Q: A tryptophan on a strand near the target's C-terminus stands out at this site. The target is a VOC family protein from Chloroflexota, possibly a single domain of it, and the binder is an antibody Fv.

Target: MHTGMLWFDNDPRTTLSIKIQKAMDFYNKKFGRIPDLCLVHPSMLDSGQRQVELGKLVIRPYKPVMPGHLWIGVEDQK

Starting binder: VH: QVQLVQSGAEVKKPGSSVKVSCKASGYTFTDDVISWVRQAPGQGLEWIGGIWPKWGVINYNAKFQGRVTITVDKSTTTAYMELSSLRSEDTAVYFCARSTGDGMPAALDVWGQGTTVTVSS VL: DIQMTQSPSSLSASVGDRVTITCKASQSGIEDVAWYQQKPGKAPKFLIYATSNRASGVPDRFSGSGSGTDFTLTISSLQPEDFATYFCQQVYVYRWTFGQGTKLEIK

In silico complex, binder last:
């Protein structure tokens, strides 16, 4: 089980990493926790990438998250 | 001003289909997800599905999978929801709603006025 | 699917009262819970997102809180225009679900 929230950002002027950084900043300010996991639609990543890292944050493809959305949170050890 | 304006009320017989429209204005149509939600008389809200017009990506509630088709017409900035094989249980008010804008947690921030669909024998 | 169970189903209160409506999720890990207000014959109105953030134009008397599986909407001083049905919504990764609603009646 993963603890987190769904975030929407479709601004064509910003990269995925900028979008993720904005979501991380909101999450940290709001919940007092630094996220370590981001889930995005596979189409948001380069072909063949299974996992991408942004500092300590792991970015992973996950089809149920629609493009333009990202899930940001902490990975449950269970 | 962001607005979602829906088509008028429909009376349908069981086994038929209904197609509800949702005309969007006041924002760039392809930027935001449009969801469909229904409310049976005296009941709560039920999410049917959503579409992101930019890429045509659709998610359906499994309860409706096989009976519902959600589409968009980008040229008229209109979303559609078609529900087939209608039953009396499908009698409800059907709403379209837009997701919150860029750089926010997801929620449904603008709602259409609703379209009453009555299914009677 | 994540079920959202609201309580109470209905309540009556007086103007000026503090009212609390609860919403319980069938699993933990949800941090984007939204709340909506619906008046008879109208579409729902967006109140709260991300559990505790007020939408633009929502009065300060409305507040949200919660974590894990337990979430609340509080109206600190009930006004005549606040009688309505209130819905919580989980916005996790997929298939969004609403609570069944809480009808608030003003005495």
């Amino acid at each position: 089980m993963h603890t987190g929230m769904l975030w929407f950002d479709n601004d064509p002027r910003t990269t995925l990493s900028i979008k993720i950084q904005k979501a991380m900043d909101f999450y940290n300010k709001k919940f007092g926790r630094i996220p370590d996991l981001c889930l995005v639609h596979p189409s948001m990543l380069d072909s063949g990438q299974r996992q991408v890292e942004l500092g300590k944050l792991v970015i992973r493809p996950y089809k149920p998250v629609m493009p333009g959305h990202l899930w940001i949170g902490v990975e449950d050890q269970k | 001003q962001v607005q979602l304006v829906q088509s008028g009320a429909e009376v349908k017989k069981p086994g038929s289909s209904v197609k509800v429209s949702c005309k969007a204005s006041g924002y760039t149509f392809t930027d935001d997800v449009i969801s469909w939600v229904r409310q049976a008389p005296g009941q709560g809200l039920e999410w049917i599905g959503g579409i992101w017009p930019k890429w045509g990506v659709i998610n359906y509630n499994a309860k409706f999978q096989g009976r519902v088709t959600i589409t968009v017409d980008k040229s008229t900035t209109t979303a559609y929801m078609e529900l087939s094989s209608l039953r009396s249980e499908d009698t409800a008010v059907y709403f379209c709603a837009r997701s919150t804008g860029d750089g926010m947690p997801a929620a449904l921030d603008v709602w259409g006025q609703g379209t009453t669909v009555t299914v009677s024998s | 699917d994540i079920q959202m169970t609201q309580s109470p189903s209905s309540l009556s209160a007086s103007v000026g009262d503090r009212v609390t409506i609860t919403c319980k999720a069938s699993q933990s890990g949800i941090e984007d819970v939204a709340w909506y207000q619906q008046k008879p014959g109208k579409a729902p109105k967006f109140l709260i997102y991300a559990t505790s953030n007020r939408a633009s134009g929502v009065p300060d008397r409305f507040s949200g809180s919660g974590s894990g599986t337990d979430f609340t909407l509080t109206i600190s001083s009930l006004q005549p225009e606040d009688f309505a049905t209130y819905f919580c919504q989980q916005v996790y990764v997929y298939r969004w679900t609403f609570g069944q609603g809480t009808k608030l009646e003003i005495k």

How should I read the comparisons?

A: The structures are all modeled, so every effect on binding is a prediction rather than a measurement. Each edit is made on the best design so far, the incumbent, and judged against it. HC and LC mark the binder's heavy and light chains, each numbered sequentially rather than by an antibody scheme.

Q: Is the binder worse after HC W52Q, in CDR-H2?

A: Yes, it is predicted to bind worse. A large aromatic ring gives way to a flexible amide, but neither version has a reliable placement on the target, so contacts cannot explain the loss.

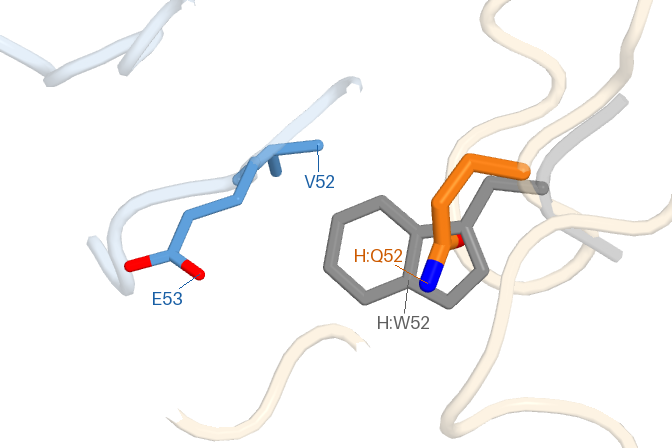
HC W52Q, with the old binder laid onto the new pose, shows the old side chain in gray, the new one in orange and target V52 and E53 in blue. Only one of the repeated predictions is pictured each time, with dashes for its possible hydrogen bonds; the text goes by what most predictions agree on, which may be fewer bonds.

Q: Does HC D102Y, in CDR-H3, outperform the incumbent?

A: No, they are predicted to perform alike. Trading a negative charge for an aromatic ring leaves the binding mode uncertain, and the aspartate stays.

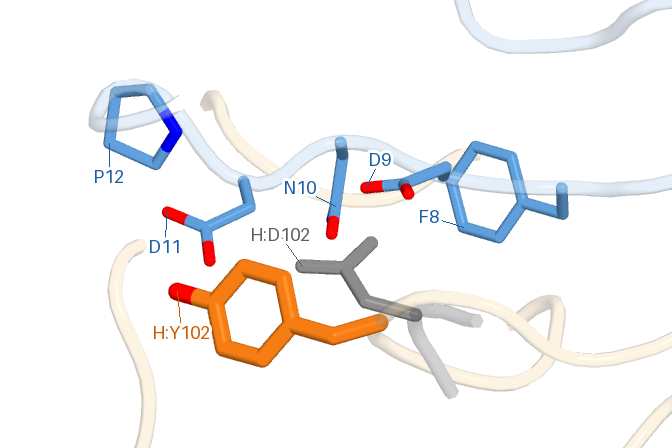
HC D102Y is shown with target F8, D9, N10, D11 and P12.

Q: Does LC Y92F, in CDR-L3, improve binding, or is it a liability?

A: It's a predicted liability. Only the hydroxyl is removed, which suggests that this group matters, though neither model is certain enough to identify a partner for it.

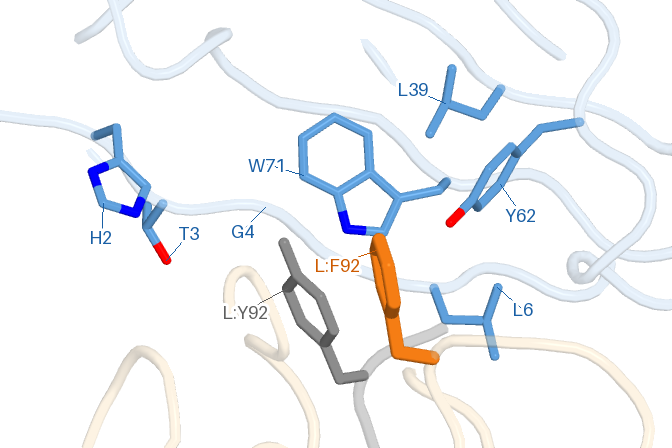
LC Y92F appears among target residues including H2, Y62 and W71.

Q: Is binding worse after HC P105G, in CDR-H3?

A: Yes, it is expected to be worse. Glycine removes proline's ring and frees the backbone, perhaps loosening the loop. There is no trustworthy complex to check that against.

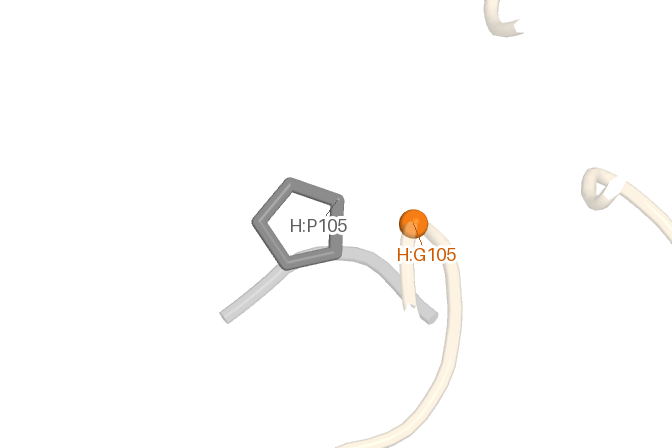
HC P105G is shown with the old binder laid onto the new pose and no target residue near enough to draw.

Q: Does HC P105F outperform the incumbent?

A: No, it underperforms in the prediction, again with no settled placement. Since both a tiny and a bulky replacement lose, proline's particular shape or rigidity may be what counts.

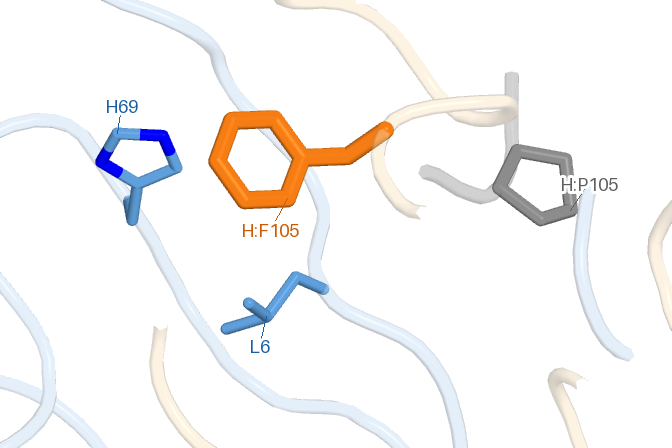
HC P105F is shown with target L6 and H69, the old binder laid onto the new pose.

Q: Is LC I30T, in CDR-L1, an improvement or a liability?

A: It improves predicted binding and becomes the incumbent. The binder now takes a well-defined position, with LC T30 just grazing target T3 and G4. A smaller, polar side chain may be easier to fit beside that strand, but so light a touch does not explain the gain.

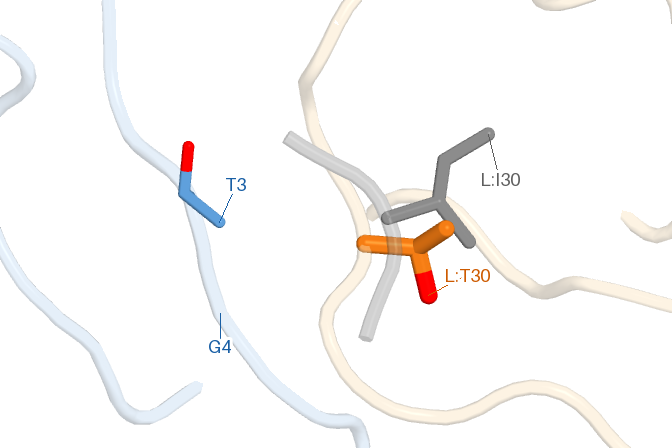
LC I30T is shown beside target T3 and G4.

Q: Does LC S52T, in CDR-L2, leave a worse binder than this incumbent?

A: No, modeled binding is about the same. Serine and threonine each offer a hydroxyl, and both hydrogen-bond to target K30. The extra methyl seems to add nothing, so serine remains.

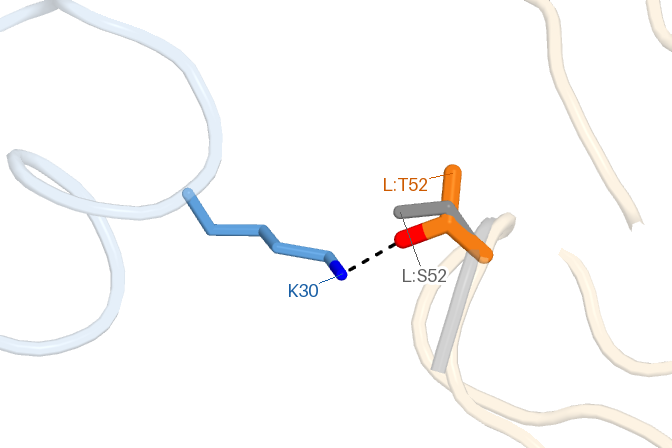
LC S52T appears with target K30.

Q: Does HC G103T, in CDR-H3, outperform the incumbent?

A: No, it is predicted to underperform by a wide margin. HC G103 makes a backbone-to-backbone hydrogen bond with target F8, whereas the variant cannot be placed reliably. Such close main-chain pairing probably leaves little room for a branched side chain, or needs glycine's flexibility.

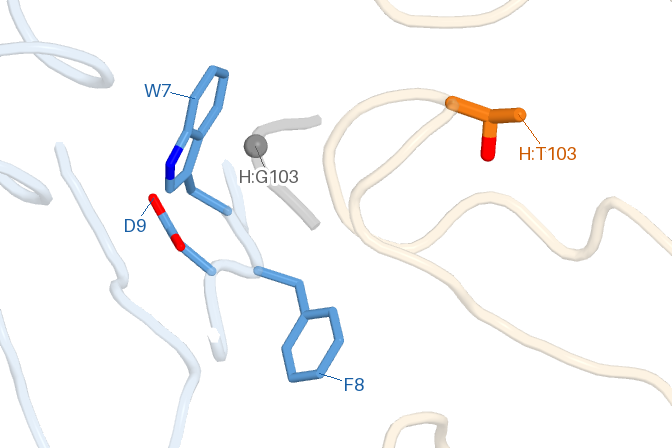
HC G103T is laid onto the earlier design's pose beside target W7, F8 and D9.

Q: Does LC Y92H help binding or hurt it?

A: It hurts predicted binding. LC Y92 rests against target W71, and with histidine the binding mode becomes uncertain. Phenylalanine also loses here, in the starting design, so the position may need both tyrosine's six-membered ring and its hydroxyl.

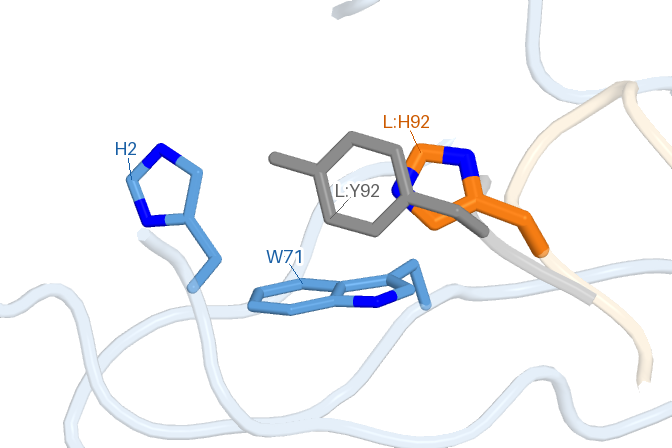
LC Y92H is shown with target H2 and W71.

Q: Is the binder worse after LC N53E, in CDR-L2?

A: No, it is predicted to bind far better, and the edit is carried forward. LC N53 hydrogen-bonds to target K30, while glutamate lies against that lysine and forms a salt bridge with it. Longer reach and a complementary charge likely suit this positive spot on the target's helix.

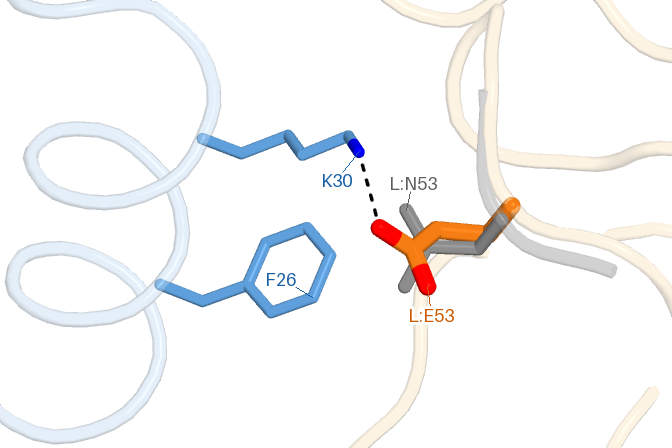
LC N53E appears beside target F26 and K30.

Q: Does LC V93Q, in CDR-L3, outperform the new incumbent?

A: No, its computed binding is weaker. Valine sits against target Y62 and W71. Glutamine keeps both, reaches target L39 and adds a hydrogen bond to target Y62, so the contacts alone do not explain the loss. Burying an amide in a largely hydrophobic patch may cost more than the bond repays.

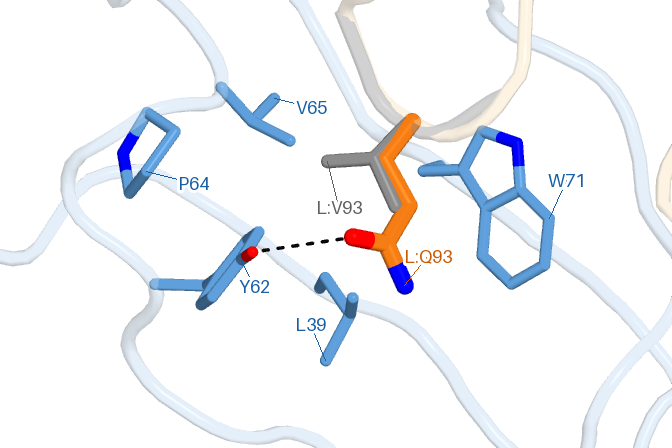
LC V93Q is shown with target L39, Y62, P64, V65 and W71.

Q: Does LC E31L, in CDR-L1, improve binding, or is it a liability?

A: It's a large predicted liability. On the target, the glutamate forms a salt bridge with R33, hydrogen-bonds to Y27, pairs backbones with G4 and also touches T3 and F31. Leucine cannot supply the charge or side-chain hydrogen bonding, which may be why the variant has no dependable placement.

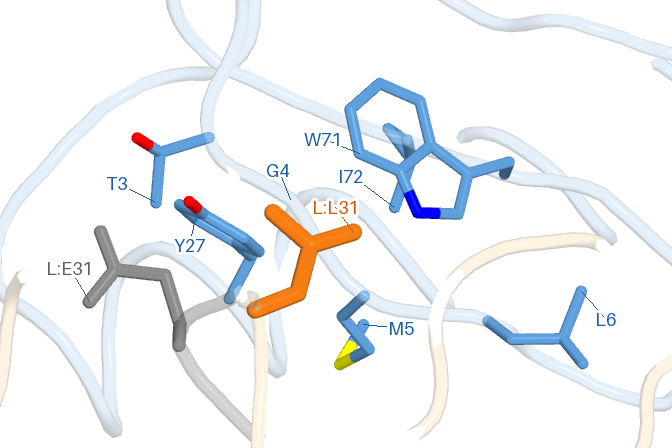
LC E31L is laid onto the earlier design's pose among target residues including T3, G4 and Y27.

Q: Is binding worse after HC W52N, in CDR-H2?

A: No, it is predicted to be better, making this the incumbent. Tryptophan lies against target F8, N10, P67 and G68, whereas asparagine hydrogen-bonds to the backbone of target P67. Nearby, the HC D31 backbone gains a hydrogen bond to target N10, HC D32 meets target F8 and HC V33 meets target H69, while HC V57 loses target M66.

The shorter side chain may let CDR-H1 settle closer. Glutamine loses at this position in the starting design, so a smaller amide is not enough by itself: exact length, or the intervening LC edits, may matter.

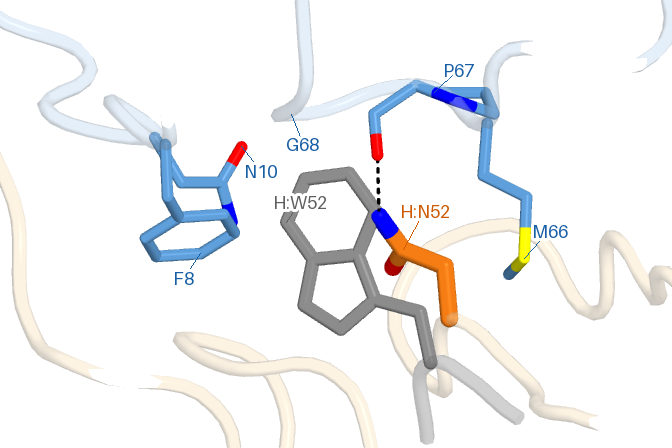
HC W52N appears with target F8, N10, M66, P67 and G68.

Q: Does LC V91Y, in CDR-L3, outperform that design?

A: No, it falls far behind in predicted binding. Valine nestles against target L6, and with tyrosine no reliable complex emerges. The ring is probably too large for that space.

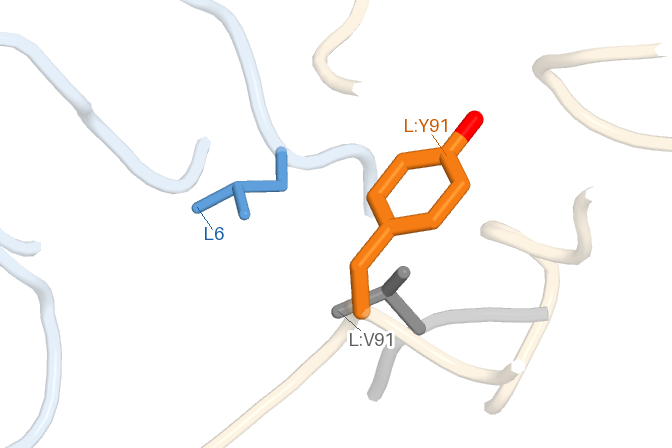
LC V91Y is shown beside target L6.

Q: Is LC Y94L, in the same loop, a gain or a liability?

A: It's a severe liability in the model. Tyrosine touches target L6, P64, V65, M66 and H69 and hydrogen-bonds to that histidine, while leucine keeps only P64.

Elsewhere, HC T30, V33 and N52 gain contacts with target N10, F8 and M66, respectively, while HC D32, HC N59 and LC S28 lose theirs with target F8, M66 and D76. That rearrangement apparently cannot replace the broad ring and its hydroxyl.

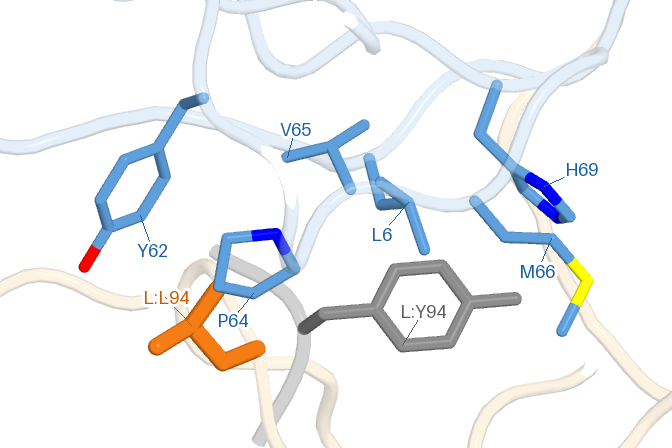
LC Y94L appears with target L6, Y62, P64, V65, M66 and H69.

Q: Which design ranks best overall?

A: The one carrying LC I30T, LC N53E and HC W52N. It is predicted to bind far better than the start, with a confidently modeled interface.

Its sequence: VH: QVQLVQSGAEVKKPGSSVKVSCKASGYTFTDDVISWVRQAPGQGLEWIGGINPKWGVINYNAKFQGRVTITVDKSTTTAYMELSSLRSEDTAVYFCARSTGDGMPAALDVWGQGTTVTVSS VL: DIQMTQSPSSLSASVGDRVTITCKASQSGTEDVAWYQQKPGKAPKFLIYATSERASGVPDRFSGSGSGTDFTLTISSLQPEDFATYFCQQVYVYRWTFGQGTKLEIK

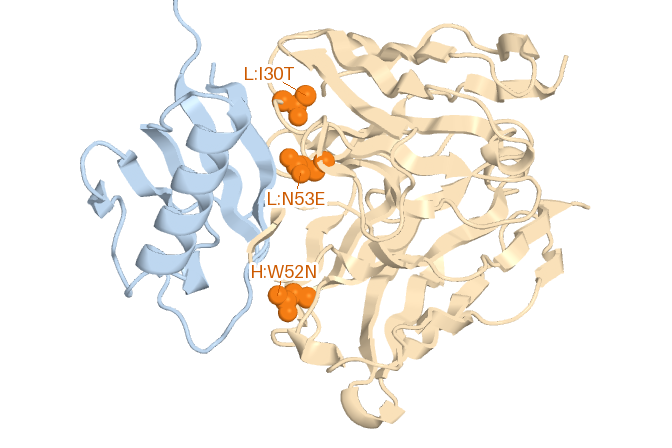
The whole final complex shows the target in pale blue, the binder in pale orange and the side chains that differ from the start as orange spheres.

Q: What does this target want from a binder?

A: The predictions favor backbone pairing along the target's N-terminal strand: HC G103 and M104 with target F8, HC A106 with target L6, and LC G29 and E31 with target G4. Around it, they prefer glycine at HC 103, threonine over isoleucine at LC 30, and proline at HC 105, which rests on target M5, W7 and F26.

They also favor glutamates at LC 31 and LC 53, facing target R33 and K30, and a short amide at HC 52 for the backbone of target P67. In CDR-L3, compact valines at LC 91 and 93 alternate with tyrosines at LC 92 and 94 to cover the surface around target L6 and W71.

The modeled results argue against adding bulk at HC 103 or LC 91, replacing HC P105, removing the charge at LC 31, trimming either tyrosine, or placing an amide at LC 93, even when it adds a hydrogen bond.